A binder for this site on a sulfurtransferase must recognize a surface that is both charged and greasy. Lysine and arginine side chains project from helices among aliphatic and aromatic groups, with loops alongside, so covering the nonpolar patches risks taking water away from charges that then need new partners.

The target sequence is: MNNLNADFHVARDTEGYLIDPTDWNELVAAQLAAEEGIELSEVYWPLLRFMRDAWTTNHIAPDVRHVLDFLVSEQGFDKKTAKQQLYKLFPYGYVKQACKIAGMQRPRVWSTG

The starting binder is an antibody Fv: VH: QVQLVQSGAEVKKPGSSVKVSCKASGYSFANAWIHWVRQAPGQGLEWMGEIYPGSGWTDYNQRFKGRVTITADESTSTAYMELSSLRSEDTAVYYCARGLDDIPIVLVIWGQGTLVTVSS VL: DIVMTQTPLSLSVTPGQPASISCRSSQSLLLIPNITLLHWYLQKPGQSPQLLIYEVSNRFSGVPDRFSGSGSGTDFTLKISRVEAEDVGVYYCMQSVETPYTFGQGTKLEIK

Predicted complex (target, then binder):
Amino acid sequence: MNNLNADFHVARDTEGYLIDPTDWNELVAAQLAAEEGIELSEVYWPLLRFMRDAWTTNHIAPDVRHVLDFLVSEQGFDKKTAKQQLYKLFPYGYVKQACKIAGMQRPRVWSTG
Amino acid sequence: QVQLVQSGAEVKKPGSSVKVSCKASGYSFANAWIHWVRQAPGQGLEWMGEIYPGSGWTDYNQRFKGRVTITADESTSTAYMELSSLRSEDTAVYYCARGLDDIPIVLVIWGQGTLVTVSS
Amino acid sequence: DIVMTQTPLSLSVTPGQPASISCRSSQSLLLIPNITLLHWYLQKPGQSPQLLIYEVSNRFSGVPDRFSGSGSGTDFTLKISRVEAEDVGVYYCMQSVETPYTFGQGTKLEIK
Repeated sequence: MNNLNADFHVARDTEGYLIDPTDWNELVAAQLAAEEGIELSEVYWPLLRFMRDAWTTNHIAPDVRHVLDFLVSEQGFDKKTAKQQLYKLFPYGYVKQACKIAGMQRPRVWSTG
Repeated sequence: QVQLVQSGAEVKKPGSSVKVSCKASGYSFANAWIHWVRQAPGQGLEWMGEIYPGSGWTDYNQRFKGRVTITADESTSTAYMELSSLRSEDTAVYYCARGLDDIPIVLVIWGQGTLVTVSS
Repeated sequence: DIVMTQTPLSLSVTPGQPASISCRSSQSLLLIPNITLLHWYLQKPGQSPQLLIYEVSNRFSGVPDRFSGSGSGTDFTLKISRVEAEDVGVYYCMQSVETPYTFGQGTKLEIK
């Protein structure tokens, strides 16, 4: 159940996040999603590609505001429905699911020590 | 363990403002939405709004539109709720609450509550 | 806004006897298949609310197994199989499927 099509040699931390975001591709994304119990259907890819494009361009992982703004500005949601849509796609959270599947390191700005 | 500790009780006059603080301790302040919920004496619970710390993304109950402002300061792990143009109907206990990383949209951890009394 | 309606609003129970509280929502609380965002809280006298059940039927850590939740769509039930003195307080259902998040009116449970 854990491996979809191939043996992946991608380094991951103890919580399953990619150590190096440049190791990411769509096959890796599908495997990461499967570990979360998520099948990456068509509705996931606009958001995942937005997140990857933001990282590739700026070398900064987007935060939840950037993702919600994307859903509002580019995907036709309003503020209420954008949040609802985010949790429909990732019921257990932006960091634990969206960031992990998009191949990001855990965002430091979302944690306090 | 994560805790939310709120500022002390306040007595306010109608027309003034109140700002309640909610200090988080523990490592998860930025990983979940911080919510504000109020409870008038003898009444039920009423959700006021939320903030995602760090990003500053907020959403408010339309009932309080224009009167409530929710902010967060990551450097002190503190969220704030300010309610302006106070009325006697705003007398209530104000709670902050948050979720956990794996159940982020459920109000799991609650502050102890802050009584705000609005009287002339 | 999603309206949450609880019945009864007050409940008096002999210790050791069961109790049942109903919650009905004005629209479905289903987020995706198998995830329904209906939660139950207990507010003991003089205390903050505390989470009992999340997502219909999942007991939160430390909640005794005499508490159980069930339901789907718009109709939900909290059951206490054997009421104990520490169970007194006000029970609230709550939805988090869309903002504003809303609570039921509360059900006050008292010991007879």

Binder residues are marked HC (heavy chain) or LC (light chain) and numbered sequentially along each chain; unmarked residues belong to the target. Every structure and every effect on binding described here is computed rather than measured.

In the starting model, HC Trp33, Tyr52 and Trp57 cover a helical face that includes Val64, Arg65 and Leu68. HC Glu50 and LC Tyr101 provide polar partners for Lys83, while CDR-L1 lies over Tyr87, Lys88, Pro91 and Tyr92. Each mutant is compared with the parent, meaning the best design up to that point.

The first mutant combines HC Y27F and HC G54L, and is expected to reduce affinity. In the parent, HC Tyr27 of CDR-H1 only grazes Ser111 and Gly113, and HC Gly54 of CDR-H2 has no persistent contact. The mutant cannot be placed reliably, so its contacts are unknown. Glycine may permit a turn that leucine strains, but the lost hydroxyl could also matter.

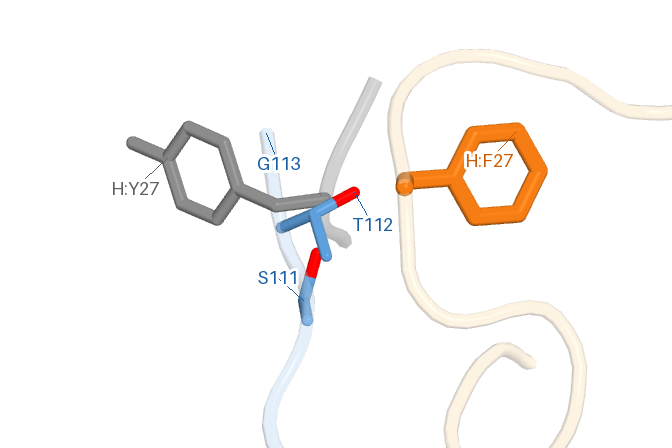
HC Y27F is shown near target Ser111, Thr112 and Gly113, with the old side chain gray, the new one orange and target residues blue. Dashes in these pictures mark polar contacts in a single prediction; some don't hold up in repeat predictions, and the text doesn't count them.

Pairing HC D102Y with HC I105L in CDR-H3 is expected to enhance affinity. HC Asp102 rests against Lys96, whereas its replacement only brushes Tyr92. Leucine at HC 105 keeps the isoleucine's contact with Tyr87, and elsewhere HC Trp57 stops packing against Asp69. These contacts do not explain the gain, although moving the aliphatic branch point may improve the fit against the ring. This mutant becomes the parent.

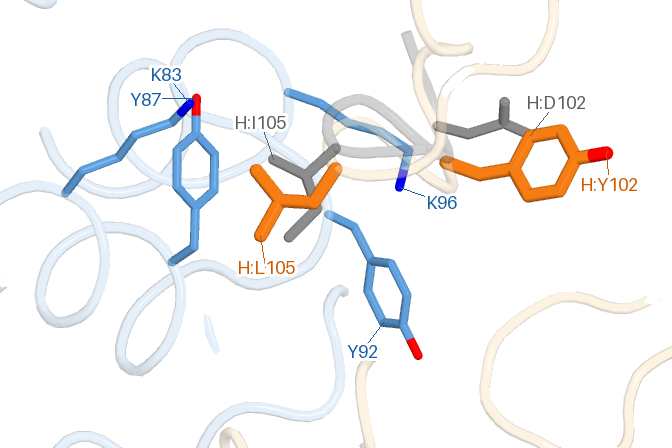
HC I105L and HC D102Y are shown with target Lys83, Tyr87, Tyr92 and Lys96.

With HC W33Q and HC T58E, a large reduction in affinity is expected. The indole of HC Trp33, in CDR-H1, lies against Leu68 and Lys83 and hydrogen-bonds to Tyr87, while the backbone of HC Thr58 bonds to Lys79. No dependable model of the mutant complex emerges. Losing the broad aromatic surface is a plausible cause, though the two changes are not separated.

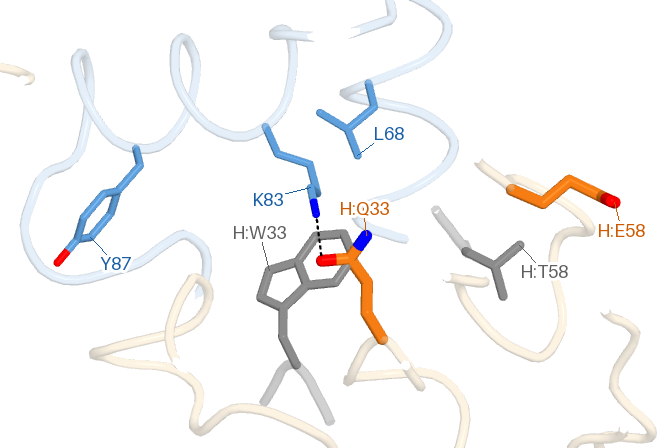
HC W33Q and HC T58E are shown with target Leu68, Lys83 and Tyr87.

The reversion HC Y102D is expected to enhance affinity. Where tyrosine skims Tyr92, aspartate lightly meets both Tyr92 and Lys96, and its charge may suit the nearby lysine. HC Trp57 also gains contact with Val72, and LC Ile32 with Pro91. This mutant is the new parent. It differs from the start only by HC I105L, so the leucine accounts for the net predicted gain.

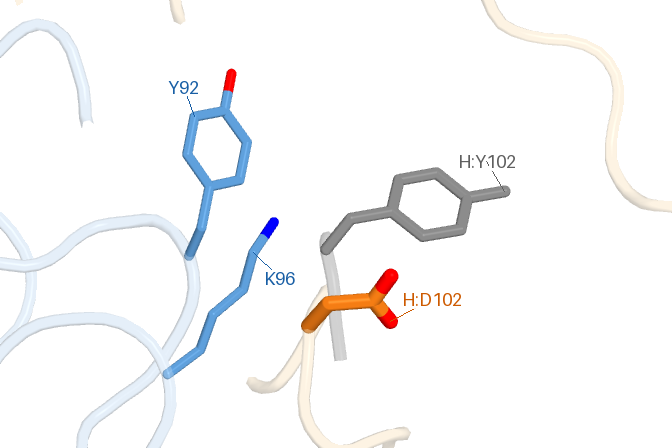
HC Y102D is shown beside target Tyr92 and Lys96.

Together, HC S28Y and LC E98T are expected to reduce affinity. In CDR-H1, the serine's contact with Ser111 gives way to a tyrosine contact with Val109. In CDR-L3, glutamate and threonine alike make only glancing contact with Gln84, so the direct contacts offer no clear reason for the decline.

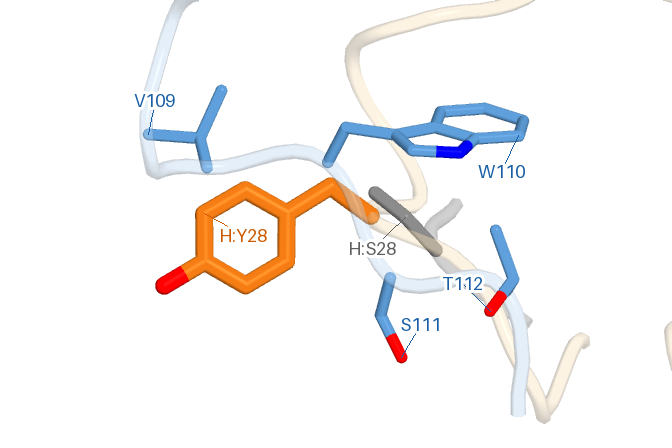
HC S28Y is shown against the target stretch from Val109 to Thr112.

HC S28Y alone is expected to leave affinity about the same, and the parent is kept. The same exchange of Ser111 for Val109 occurs, evidently at little cost. This points to LC E98T as the liability in the preceding pair, perhaps because it removes a negative charge near a lysine-rich helix.

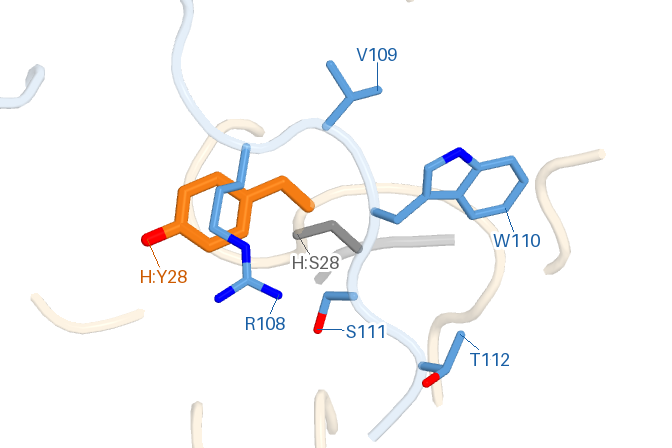
HC S28Y is shown with target Arg108, Val109, Trp110, Ser111 and Thr112.

A mutant carrying HC H35E and HC W57Q is expected to reduce affinity sharply. HC Trp57 of CDR-H2 spans Arg65, Leu68, Val72 and Lys79 and hydrogen-bonds to Asp69; glutamine retains only Arg65. HC Glu35 forms a salt bridge with Lys83, where histidine has no regular partner. The binder also shifts, gaining contacts around Gln84 and Tyr87 while CDR-L1 loses its hold on Pro91 and Tyr92. The new ion pair apparently cannot repay the lost packing, though either change could drive the shift.

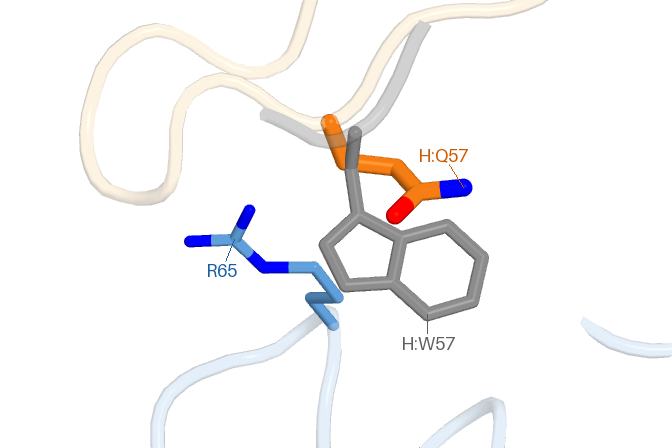
HC W57Q is shown beside target Arg65, with the old binder superimposed on the new pose.

The single change LC T99Q is expected to reduce affinity greatly. LC Thr99, in CDR-L3, hydrogen-bonds to Lys80 through its backbone, and the mutant's position on the target is uncertain. Since glutamine has the same backbone atoms, the compact, branched threonine may be shaping the loop or fitting a space that a longer chain cannot.

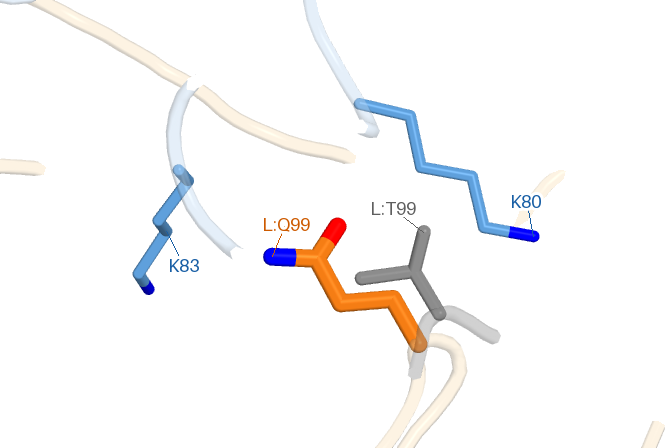
LC T99Q is shown near target Lys80 and Lys83.

For LC I35F with LC Y101Q, the expectation is much reduced affinity. Phenylalanine at LC 35 covers Pro91 and Tyr92 as isoleucine does, and LC Leu31 gains contact with Tyr87. Glutamine at LC 101, however, loses the tyrosine's hydrogen bond to Lys83 and finds no lasting substitute. Its shorter reach is the likelier cause, although a cost from the bulkier phenylalanine is not excluded.

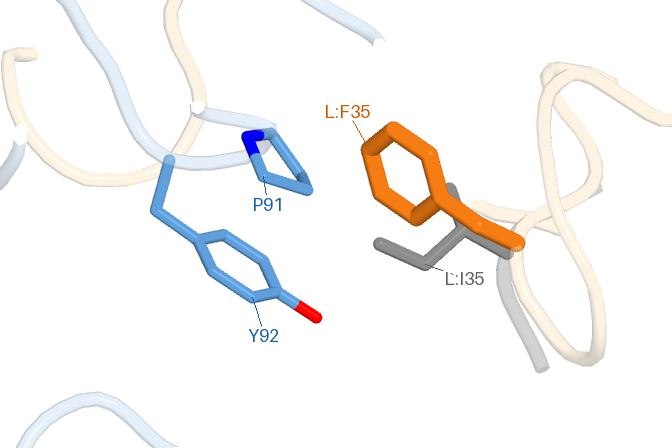
LC I35F is shown against target Pro91 and Tyr92.

Introducing HC Y52F and LC L31F is expected to enhance affinity. The ring at HC 52 stays on Val64 without its hydroxyl. In CDR-L1, the parent's leucine contacts only Lys88, whereas phenylalanine extends across Gln84, Tyr87 and Lys88. A flat ring plausibly suits this shelf of aromatic and methylene groups, but the gain belongs to the pair, and both changes pass into the parent.

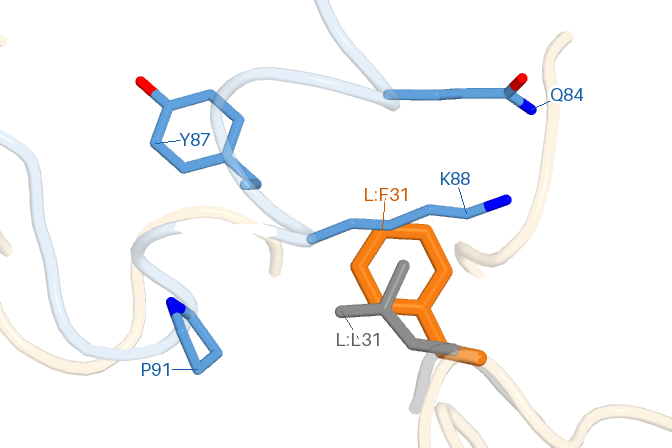
LC L31F is shown with target Gln84, Tyr87, Lys88 and Pro91.

The combination of HC D101F and LC F31K is expected to reduce affinity severely. HC Asp101, in CDR-H3, sits against Val95 and hydrogen-bonds to the backbone of Val95 and Lys96, which a phenyl group cannot do. Lysine at LC 31 replaces the ring over Gln84, Tyr87 and Lys88 with a positive charge that Lys88 could repel. Either change might be costly, and the modelled complex is too uncertain to tell them apart.

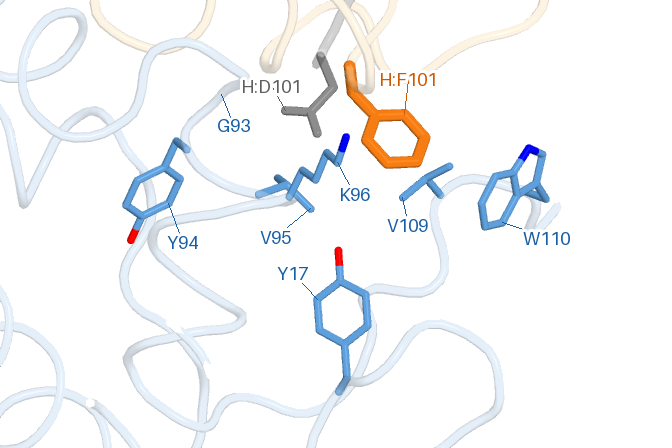
HC D101F is shown among target residues including Tyr94, Val95, Lys96 and Trp110.

Two acidic changes in CDR-L3, LC T99D and LC Y101E, are expected to reduce affinity by a wide margin. The aspartate forms a salt bridge with Lys83 in place of the backbone bond to Lys80, while the glutamate scarcely reaches Lys83, the tyrosine's former partner. Packing is gained at Tyr87 and Tyr92, but CDR-H2 loses hydrogen bonds to Arg65 and Asp69, and LC Phe31 leaves Gln84. With HC Glu50 already paired to Lys83, further carboxylates may crowd one another.

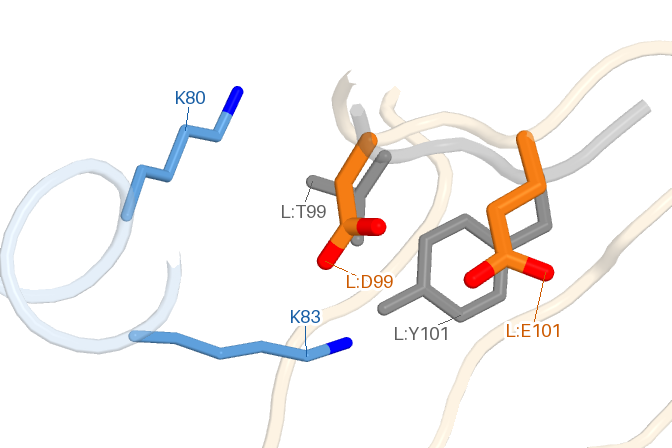
LC T99D and LC Y101E are shown with target Lys80 and Lys83.

Enhanced affinity is expected from HC S55L with HC I109F. Serine at HC 55 meets only Arg65, while leucine also reaches Leu68, plausibly extending the nonpolar cover of CDR-H2. HC Phe52 now meets Leu68 too, and HC Asn31 engages Asp63 and Val64. In exchange, HC Trp33 and HC Trp57 lose their hydrogen bonds to Tyr87 and Asp69, and LC Phe31 its contact with Gln84. Neither residue at HC 109, in CDR-H3, steadily touches the target, so any contribution there is probably indirect. Both changes are carried forward.

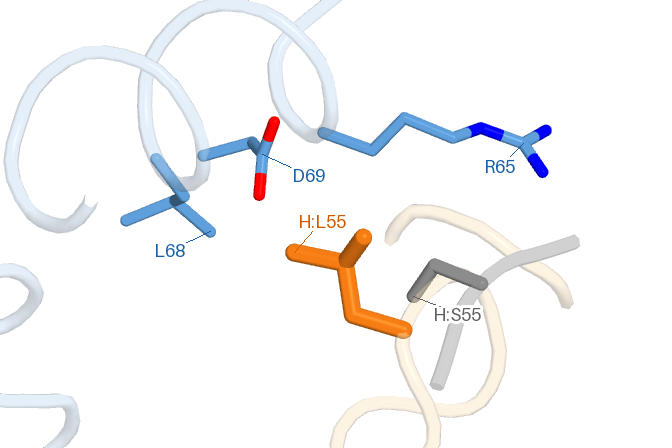
HC S55L is shown with target Arg65, Leu68 and Asp69.

Exchanging acids through HC D59E and LC E98D is expected to leave affinity essentially unchanged. Either side chain at HC 59 only skirts Lys80. LC Asp98 trades a faint contact with Gln84 for a salt bridge to Lys80, but the backbone bond from LC Val97 to Gln84 disappears. These effects may cancel, and the parent stands.

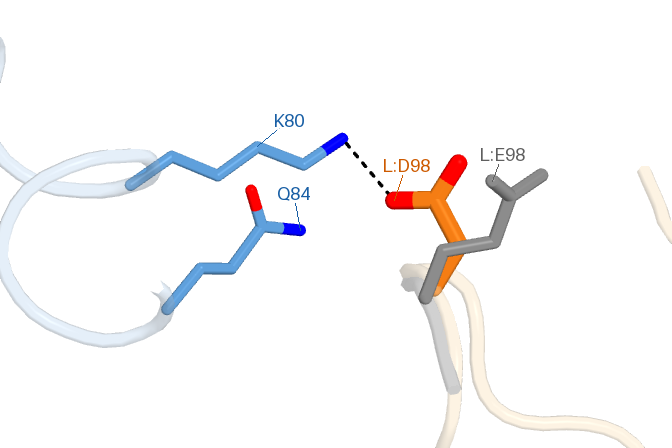
LC E98D is shown near target Lys80 and Gln84.

The best design of the series carries HC Y52F, S55L, I105L and I109F together with LC L31F, and its predicted binding is far better than that of the start.

Its sequence is: VH: QVQLVQSGAEVKKPGSSVKVSCKASGYSFANAWIHWVRQAPGQGLEWMGEIFPGLGWTDYNQRFKGRVTITADESTSTAYMELSSLRSEDTAVYYCARGLDDIPLVLVFWGQGTLVTVSS VL: DIVMTQTPLSLSVTPGQPASISCRSSQSLLFIPNITLLHWYLQKPGQSPQLLIYEVSNRFSGVPDRFSGSGSGTDFTLKISRVEAEDVGVYYCMQSVETPYTFGQGTKLEIK

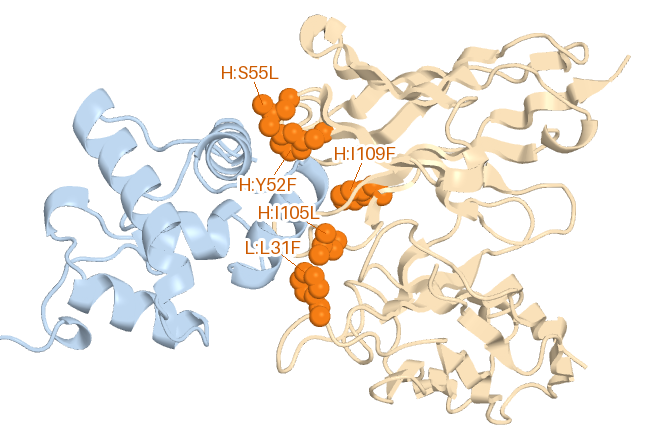
The whole final complex is shown with the target pale blue, the binder pale orange and the side chains that differ from the start as orange spheres.

For this target, the predictions favor broad nonpolar cover with a few well-placed polar partners. The face bearing Val64, Arg65 and Leu68 takes tryptophans at HC 33 and 57, an aromatic ring at HC 52 and leucine at HC 55. Tyr87 is best served by leucine at HC 105 and phenylalanine at LC 31, with isoleucines at LC 32 and 35 over Pro91. Among polar groups, the favored design keeps HC Glu50 and LC Tyr101 on Lys83, compact LC Thr99 at Lys80, aspartates at HC 101 and 102, and an acid at LC 98. The models argue against replacing interface aromatics with glutamine or charged residues, lengthening LC 99, or adding salt bridges to Lys83 at the expense of existing packing and hydrogen bonds.